The target was adenosylhomocysteine nucleosidase from Spirochaetaceae.

Target sequence: MVVVLAAMQQELDGIVQAQEHGWRPALQTRVTGVGKVMAAMTTQRIIDELAPQAVLMVGVAGGLNPRLSIGDVVVGAETLQHDLDVTALGIPRGTVPFTGYRWLAGDEQLLQAAKHTILPGKNEAGQPVQLHAGRILTGDQFMSRAAQQQHRYLVDELNGDAVDMESAAVAQVCVCNNIPHLVLRVISDTADGSARVDFWRFLPRAGQRIQQLTAAVLDAAGNRFMADR

Starting binder sequence: GDDERKERRIRALERRLKRLFRQLNRAFRRQYRLYQRARRSRGGGSPALRRAIRRVRRRIERLMNQMADAFQQLEDIDPEAADRDFDLSDQ

Predicted structure:
């Protein structure tokens, strides 16, 4: 059984609508809420309640990689909590102190399945949708232009491709419970300073792209994630 | 003058954004409650419940589009004003 998590119902609406028409009825969806605490709490709860074979964290994200346009996809090869900052004590940014965790890897088989998908449609630059396996940086802040100016380390030090508010929290819980996971993010806004306009404009349409991405990844992963027995 | 007209437009857009955020927050809370009811119900809830869910989804979509339009207008007038945070607690 696979569980799909998203911070907001809007990000799951495409999946839910497809399920109403018979698409993957065993796939479970849950809304985590926004931010690291809500995401972590919900992820642990669904692991305890459902014992999933895998967790997919889906949603929109802000683009950091200048090669990505709105509508493109970042798949979380690695995630990190960028606002977990104990650097005053000499601990590298994003390190969970005294645990050995920092960069959290997505499940290798899910990642390889995602890297080989071809998504329909075009990004906002008019080009075929790009899928990039890369770094997703998580923190409890919406990255407006002003916030990004105060967080240049996201690109300069961490080489991040996308920024969001939940992914590394979901990943941390999954890794701690030995549950395979992958983060799938559609770029809803970019670093150019119109993030609020783009975010609110894209979010109503995000559900369809997210459903298409989820379908493509699960199809490419094959029968590994079977329906309930 | 032009500066006063521009300032009045900015203040009007900021008031509109505050109203839209309040409406959107209420709609999100209603959506949350409706989905909690559907989860507790067999088969995802009654036809009436499912219709209510669709209605709130459409309202949220309209409010998000209005939010985007208002932010775009503010960005066109004054990018710094469009990038500033604003505080709903003043209402």
């Amino acid at each position: 059984m696979v569980v799909v998590l998203a911070a907001m119902q809007q990000e799951l609406d495409g999946i839910v609508q497809a399920q109403e028409h018979g698409w993957r009825p065993a796939l479970q969806t849950r809304v985590t809420g926004v931010g690291k605490v809500m995401a972590a709490m919900t992820t642990q709860r669904i692991i305890d309640e459902l014992a999933p074979q895998a967790v997919l964290m889906v949603g929109v994200a802000g683009g950091l990689n200048p090669r990505l346009s709105i509508g493109d996809v970042v798949v979380g090869a690695e995630t990190l909590q960028h606002d977990l900052d104990v650097t005053a004590l000499g601990i590298p940014r994003g390190t969970v102190p005294f645990t050995g965790y920092r960069w959290l890897a997505g499940d290798e088989q899910l990642l390889q399945a995602a890297k080989h998908t071809i998504l329909p449609g075009k990004n906002e630059a008019g080009q075929p949708v790009q899928l990039h396996a890369g770094r997703i940086l998580t923190g409890d802040q919406f990255m407006s232009r002003a916030a990004q100016q105060q967080h240049r380390y996201l690109v300069d030090e961490l080489n991040g491709d996308a920024v969001d508010m939940e992914s590394a929290a979901v990943a941390q819980v999954c890794v701690c419970n030995n549950i395979p996971h992958l983060v799938l993010r559609v770029i809803s806004d970019t670093a150019d300073g119109s993030a609020r306009v783009d975010f609110w404009r894209f979010l109503p349409r995000a559900g369809q792209r997210i459903q298409q991405l989820t379908a493509a990844v699960l199809d490419a992963a094959g029968n590994r994630f079977m329906a309930d027995r | 003058g032009d500066d006063e007209r521009k300032e009045r437009r900015i203040r009007a857009l900021e008031r509109r954004l505050k109203r839209l955020f309040r409406q959107l927050n209420r709609a999100f809370r209603r959506q949350y409650r409706l989905y909690q009811r559907a989860r507790r119900s067999r088969g995802g809830g009654s036809p009436a419940l499912r219709r209510a869910i669709r209605r709130v989804r459409r309202r949220i979509e309209r409010l998000m589009n209005q939010m985007a339009d208002a932010f775009q207008q503010l960005e066109d007038i004054d990018p710094e004003a469009a990038d500033r945070d604003f505080d709903l607690s003043d209402q």

All structures and binding effects described here were predicted computationally, and none is an experimental observation.

The first step introduced p.Ala82Val, p.Arg84Phe and p.Asp85Asn into the binder's third helix and the loop after it. Ala82 and Asp85 had grazed target Arg196, to which the backbone of Arg84 was hydrogen-bonded. The substitutions were predicted to weaken binding, and the starting design remained the incumbent. The variant could not be placed reliably on the target, leaving the cause unresolved.

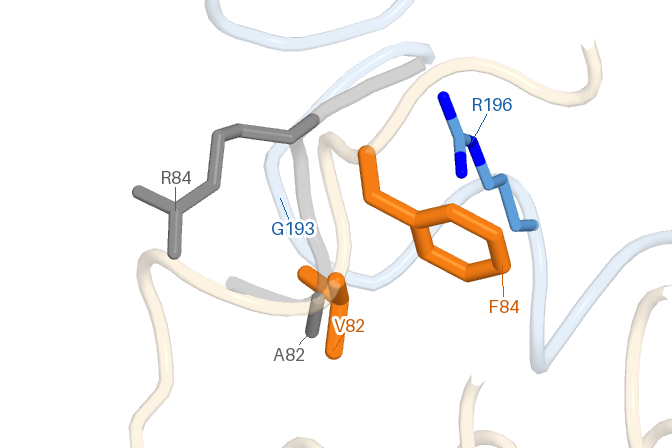
Binder substitutions p.Ala82Val and p.Arg84Phe near target Gly193 and Arg196, with old side chains in gray, new ones in orange and target residues in blue. Dashes in these pictures mark polar contacts in a single prediction; the text counts only contacts that most of the models share.

The second step combined p.Phe21Val, p.Ala68Leu and p.Asp83Ser, one in each helix. Phe21 had brushed target Trp200, and Ala68 had rested against Trp200 and Arg201. Asp83 had formed a salt bridge with target Arg145 and a hydrogen bond from its backbone to Arg196. Against the incumbent, the variant was modelled to bind far more weakly and was discarded. No dependable binding mode emerged. Crowding at position 68 or removal of the acidic charge could have contributed, but neither was tested alone.

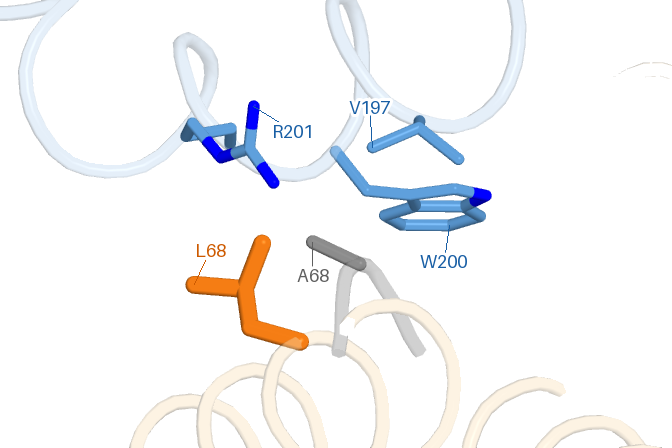
Substitution p.Ala68Leu beside target Val197, Trp200 and Arg201.

In the third step, p.Met64Ser shortened a second-helix side chain that had touched target Gln10, Trp200, Leu203 and Pro204. In terms of predicted binding, this was an improvement, and the variant became the incumbent. Ser64 contacted only Trp200 and Pro204, while binder Phe28 newly reached Trp200. The methionine may have been too bulky, with serine letting the surrounding residues settle against the target.

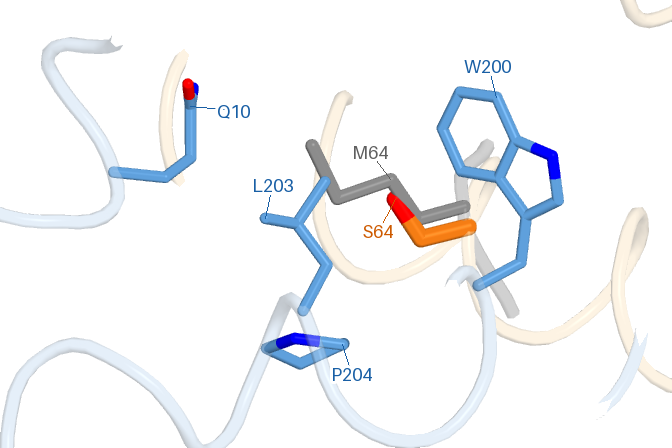
Substitution p.Met64Ser among target Gln10, Trp200, Leu203 and Pro204.

The fourth step, p.Ala82Leu, enlarged the third-helix alanine at the edge of target Arg196. The model suggested that this left the binder about equally potent at binding, and it was not adopted. Leu82 made only glancing contact with target Gly193, Ser194, Arg196 and Val197, while binder Glu75, Pro79 and Asp83 each lost an interaction with Arg145. The extra bulk apparently found no pocket to fill.

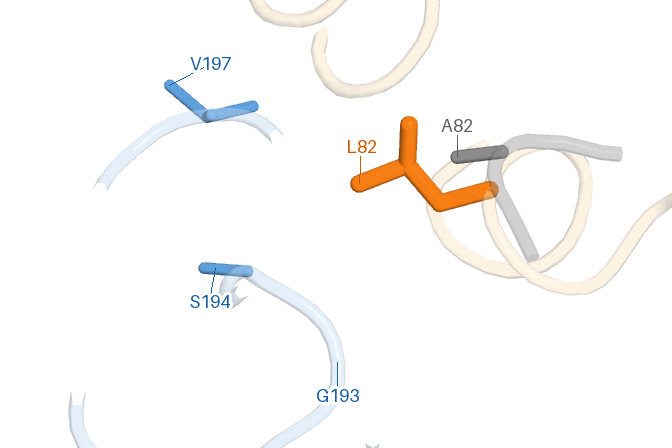
Substitution p.Ala82Leu near target Gly193, Ser194 and Val197.

The fifth step brought together p.Leu24Arg in the first helix and p.Phe71Leu and p.Gln72Phe in the second. Leu24 had lain against target Trp200, and Phe71 against Arg196, Val197 and Trp200. Gln72 had touched Val197 and hydrogen-bonded to Arg201. The variant's computed affinity was far lower than the incumbent's, and it was rejected. Its position on the target was uncertain, so blame could not be assigned, although placing a charge beside Trp200 while removing an aromatic neighbor plausibly disturbed this hydrophobic patch.

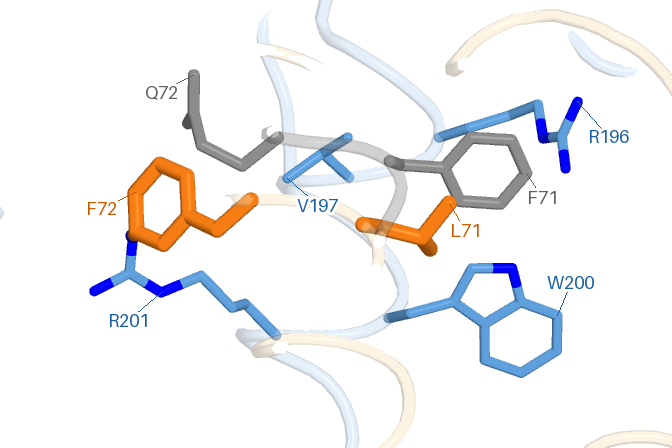
Substitutions p.Phe71Leu and p.Gln72Phe with target Arg196, Val197, Trp200 and Arg201.

The sixth step comprised p.Phe28Glu, p.Tyr35Arg and p.Gln72Met. On the first helix, Phe28 had contacted target Met8 and Trp200, and Tyr35 had contacted Gln9, while Gln72 still engaged Val197 and Arg201. The set weakened predicted binding and was not kept. Glu28 hydrogen-bonded to target Gln10, but binder Gln31 lost its own bond to that residue. Arg35 stayed against Gln9 and added a salt bridge to Asp13, and Met72 retained only Val197. The new polar pairings may not have repaid the lost nonpolar contact and hydrogen bonds.

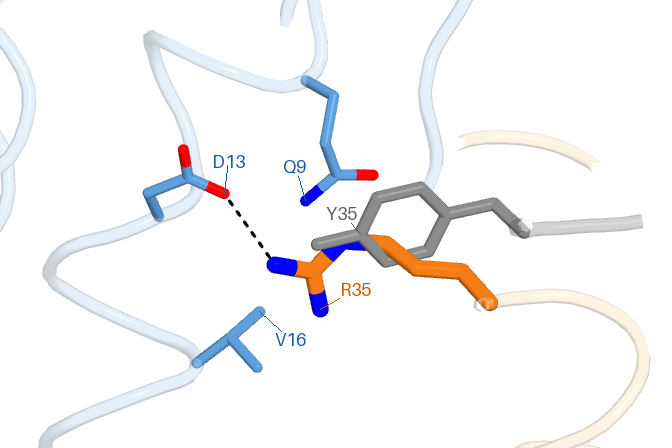
Substitution p.Tyr35Arg with target Gln9, Asp13 and Val16.

In the seventh step, p.Leu24Gly removed a first-helix side chain that had leaned on target Trp200. Variant and incumbent were predicted to bind about the same, so the incumbent stood. Gly24 had no persistent target contact, while binder Glu75 gained one with Ser194. The leucine therefore seemed dispensable, perhaps because other binder residues also covered the tryptophan.

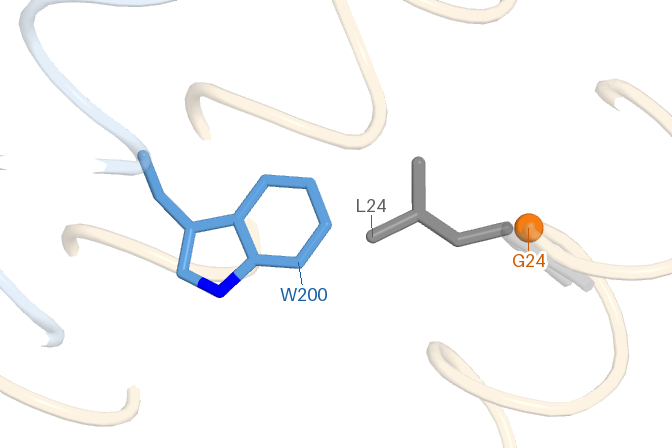
Substitution p.Leu24Gly beside target Trp200.

The eighth step was p.Pro79Glu, in the third helix, where the proline backbone had accepted a hydrogen bond from target Arg145. For modelled binding this was neither a gain nor a loss, and proline was retained. Glu79 merely skimmed Arg145, and binder Asp85 lost a salt bridge with Arg196. Placing an acid near an arginine was evidently not enough to pair them.

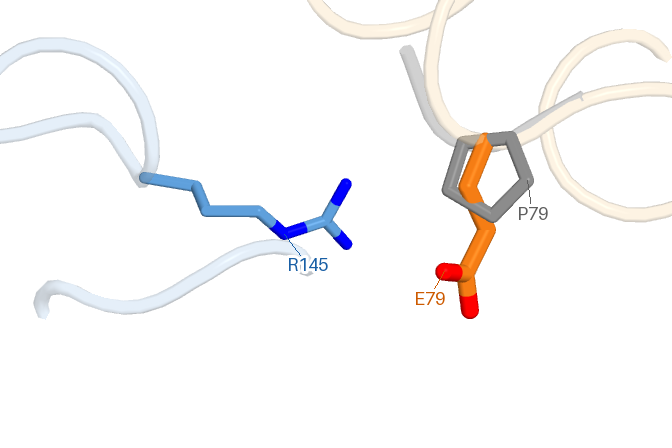
Substitution p.Pro79Glu near target Arg145.

The ninth step, p.Phe28Met, replaced the first-helix ring that had packed against target Met8 and Trp200. By prediction, this rendered the binder more potent at binding, and the variant became the incumbent. Met28 lay against target Gln10 instead. Binder Gln31 and Tyr35 gained hydrogen bonds to Asp13, and binder Tyr32 reached target Val31. A flexible, uncharged side chain probably let the helix seat better along the target's Gln9 to Asp13 stretch.

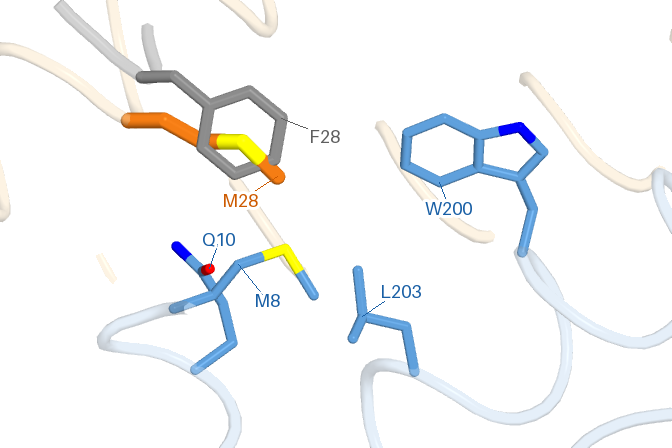
Substitution p.Phe28Met among target Met8, Gln10, Trp200 and Leu203.

In the tenth step, p.Ile60Val trimmed a second-helix residue that had touched target Gln10. The variant's computed affinity appeared about the same as the incumbent's, and isoleucine stayed. Val60 preserved the contact. Binder Asp69 gained a salt bridge with target Arg201, while Tyr35 and Arg57 lost their polar links to Asp13, changes that may have offset each other.

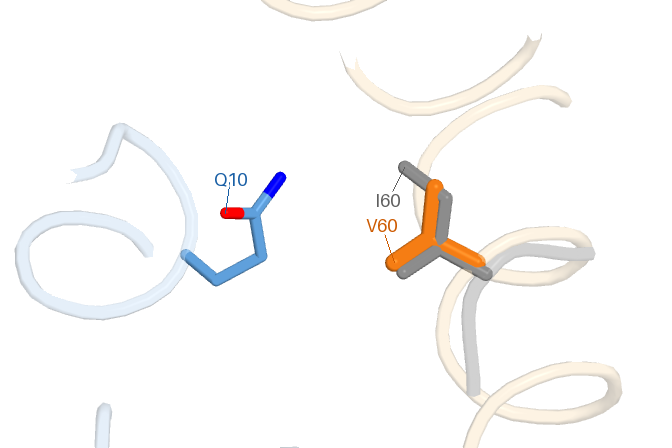
Substitution p.Ile60Val beside target Gln10.

The eleventh step paired p.Tyr32Gln with p.Glu75Ile. Tyr32, on the first helix, had contacted target Val31, and Glu75, on the second, had formed a salt bridge with Arg145. The pair strengthened predicted binding and was carried forward. Gln32 made no lasting contact, and Ile75 only brushed target Gly193 and Val197. Elsewhere, binder Ala68 reached Val197, Asp69 paired with Arg201 and the Ala81 backbone bonded to Arg196, while Asp85 lost its salt bridge to Arg196. The new side chains' own contacts did not explain the gain, which may have reflected a shift in seating.

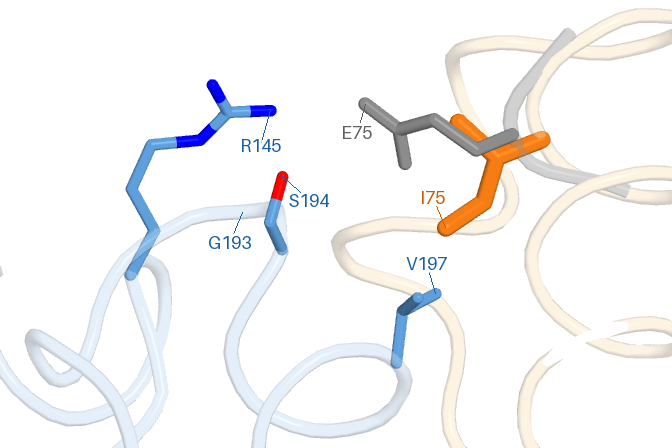
Substitution p.Glu75Ile with target Arg145, Gly193, Ser194 and Val197.

The twelfth step made p.Phe71Gln, at the second-helix position spanning target Arg196 and Trp200. Compared with the incumbent, the variant was expected to bind more weakly and was dropped. Gln71 kept Arg196 but lost Trp200. This isolated change suggested that the large aromatic ring was needed to cover both, consistent with the fifth step, in which leucine had replaced it.

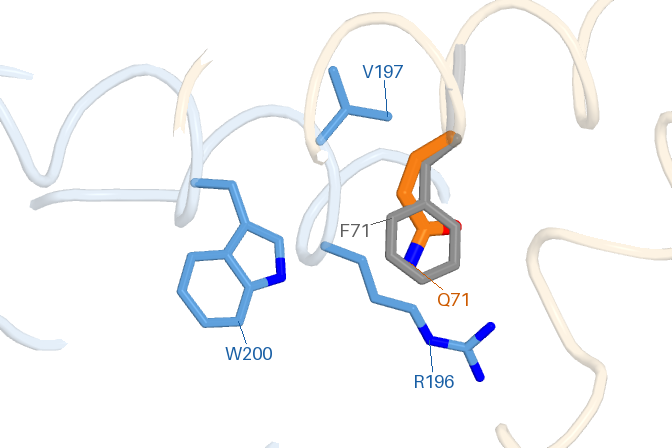
Substitution p.Phe71Gln with target Arg196, Val197 and Trp200.

In the thirteenth step, p.Leu24Ile altered the branching of the first-helix residue against target Trp200. Predicted binding neither advanced nor fell back, and the incumbent was unchanged. Ile24 maintained the contact. Together with the glycine result, this implied that the position demanded no particular shape.

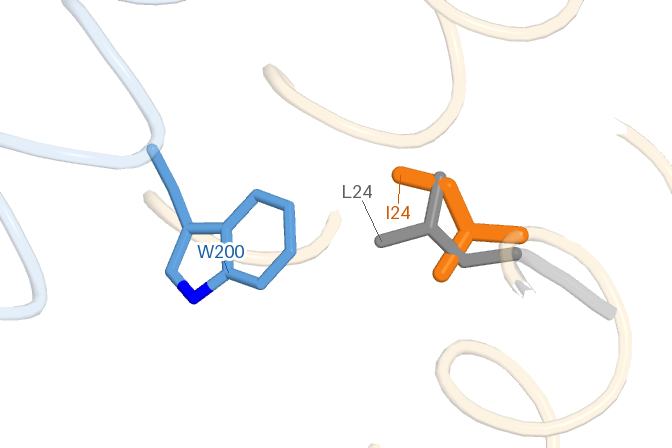
Substitution p.Leu24Ile beside target Trp200.

The fourteenth step placed p.Glu61Gln, p.Asn65Leu and p.Gln72Glu along the second helix. Glu61 had touched target Pro204, Asn65 had grazed Trp200, Arg201 and Pro204, and Gln72 had rested on Val197. In the model, these made the binder more potent at binding, and the variant became the incumbent. Gln61 kept Pro204, Leu65 packed against Arg201 and Pro204, and Glu72 added a salt bridge to Arg201 while retaining Val197. Hydrogen bonds from binder Ser64 to the Trp200 backbone and from the Ala82 backbone to Arg196 were lost. Nonpolar cover for the stem of Arg201 and an acid at its tip offered a plausible explanation, though no substitution could be credited alone.

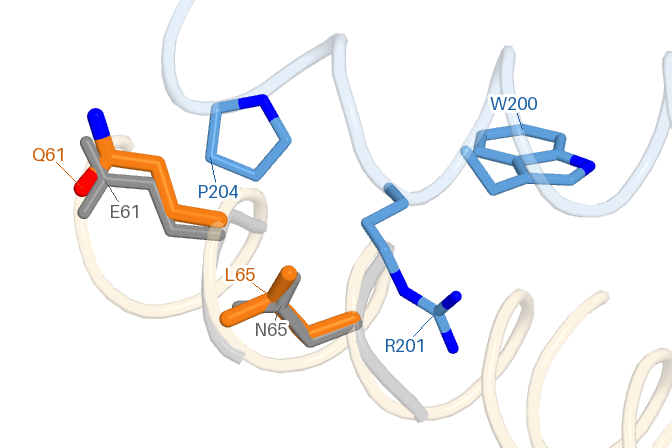
Substitutions p.Asn65Leu and p.Glu61Gln with target Trp200, Arg201 and Pro204.

The fifteenth step, p.Tyr35Asn, shortened a first-helix side chain that had contacted target Gln9 and Val16 and hydrogen-bonded to Asp13. The variant's predicted affinity seemed about equal to the incumbent's, and tyrosine was kept. Asn35 touched only Gln9, suggesting that the tyrosine's longer reach contributed little.

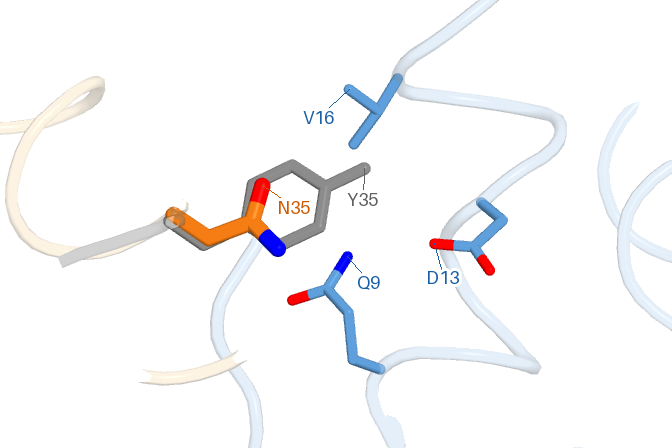
Substitution p.Tyr35Asn with target Gln9, Asp13 and Val16.

The sixteenth step combined p.Gln31Asn, p.Phe71Glu and p.Arg84Lys. Gln31, on the first helix, had lain against target Gln9 and hydrogen-bonded to Gln10 and Asp13. Phe71 had covered Arg196 and Trp200, and the Arg84 backbone had bonded to Arg196. The combination weakened computed binding and was rejected. The shorter Asn31 lost its hydrogen bonds, and Glu71 formed a salt bridge with Arg196 but gave up Trp200. Lys84 preserved the backbone bond, and binder Ser64 regained its bond to Trp200. Losing the ring probably contributed, as in the twelfth step, whereas the cost of shortening Gln31 was not isolated.

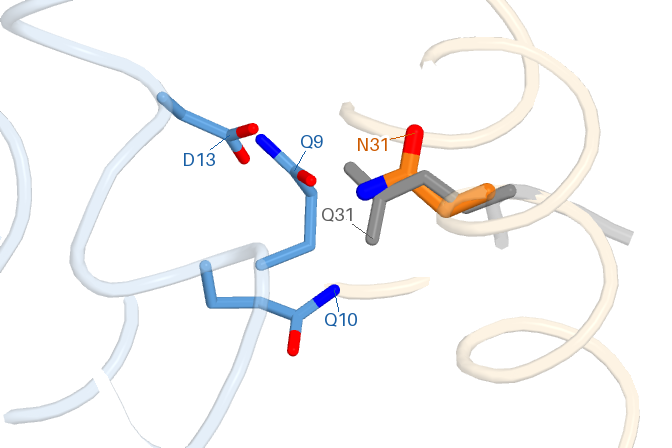
Substitution p.Gln31Asn with target Gln9, Gln10 and Asp13.

The seventeenth step retested p.Ile60Val in the current incumbent, where Ile60 still contacted target Gln10. The two designs were predicted to bind about equally, and the substitution was not adopted. Val60 held the contact, and binder Ser64 recovered its hydrogen bond to the Trp200 backbone. Either branched aliphatic residue appeared sufficient.

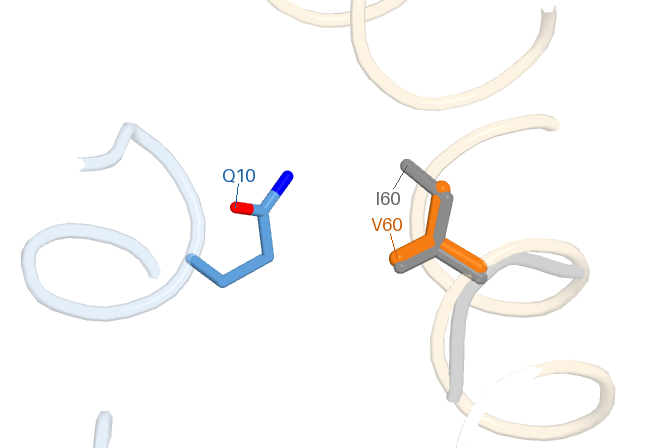
Substitution p.Ile60Val next to target Gln10.

The best design overall was that of the fourteenth step, carrying p.Phe28Met, p.Tyr32Gln, p.Glu61Gln, p.Met64Ser, p.Asn65Leu, p.Gln72Glu and p.Glu75Ile. It was predicted to bind far better than the starting design, with a confidently modelled interface.

Final binder sequence: GDDERKERRIRALERRLKRLFRQLNRAMRRQQRLYQRARRSRGGGSPALRRAIRRVRRRIQRLSLQMADAFEQLIDIDPEAADRDFDLSDQ

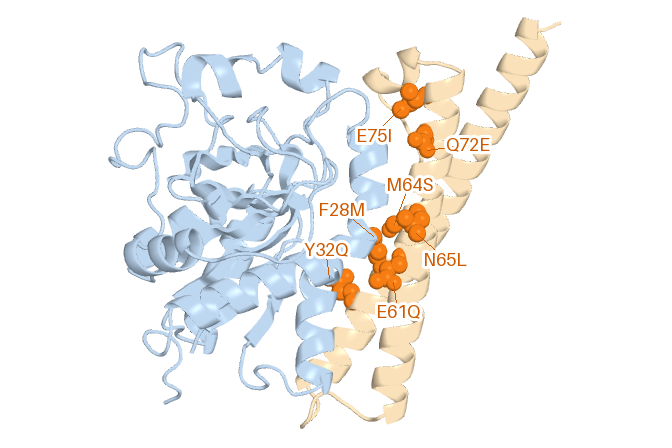
The final complex, with the target in pale blue, the binder in pale orange and side chains that differ from the start as orange spheres.

Overall, the predictions favored a binder whose second helix fitted closely against the target from Arg196 to Pro204. The clearest preferences were for phenylalanine at binder position 71, covering Arg196 and Trp200, and small serine over methionine at 64. Met67 and Ala68 also lay against Trp200. Leu65 and the acids Asp69 and Glu72 complemented target Arg201, although their separate contributions were unknown. On the first helix, flexible methionine was favored over phenylalanine at 28, with Gln31 long enough to hydrogen-bond to target Gln10 and Asp13. Nearer the binder's C-terminus, Asp83 paired with target Arg145, and the backbones of residues 81 and 84 held Arg196.

Binder positions 24, 35, 60, 79 and 82 tolerated the single substitutions tried, without predicted benefit. The predictions argued against polar or acidic residues at 71 and, less certainly because other changes accompanied them, against charge at 24 or 28, bulk at 68, a shorter side chain at 31 and loss of the acid at 83. New salt bridges did not rescue variants that had also surrendered packing against Trp200.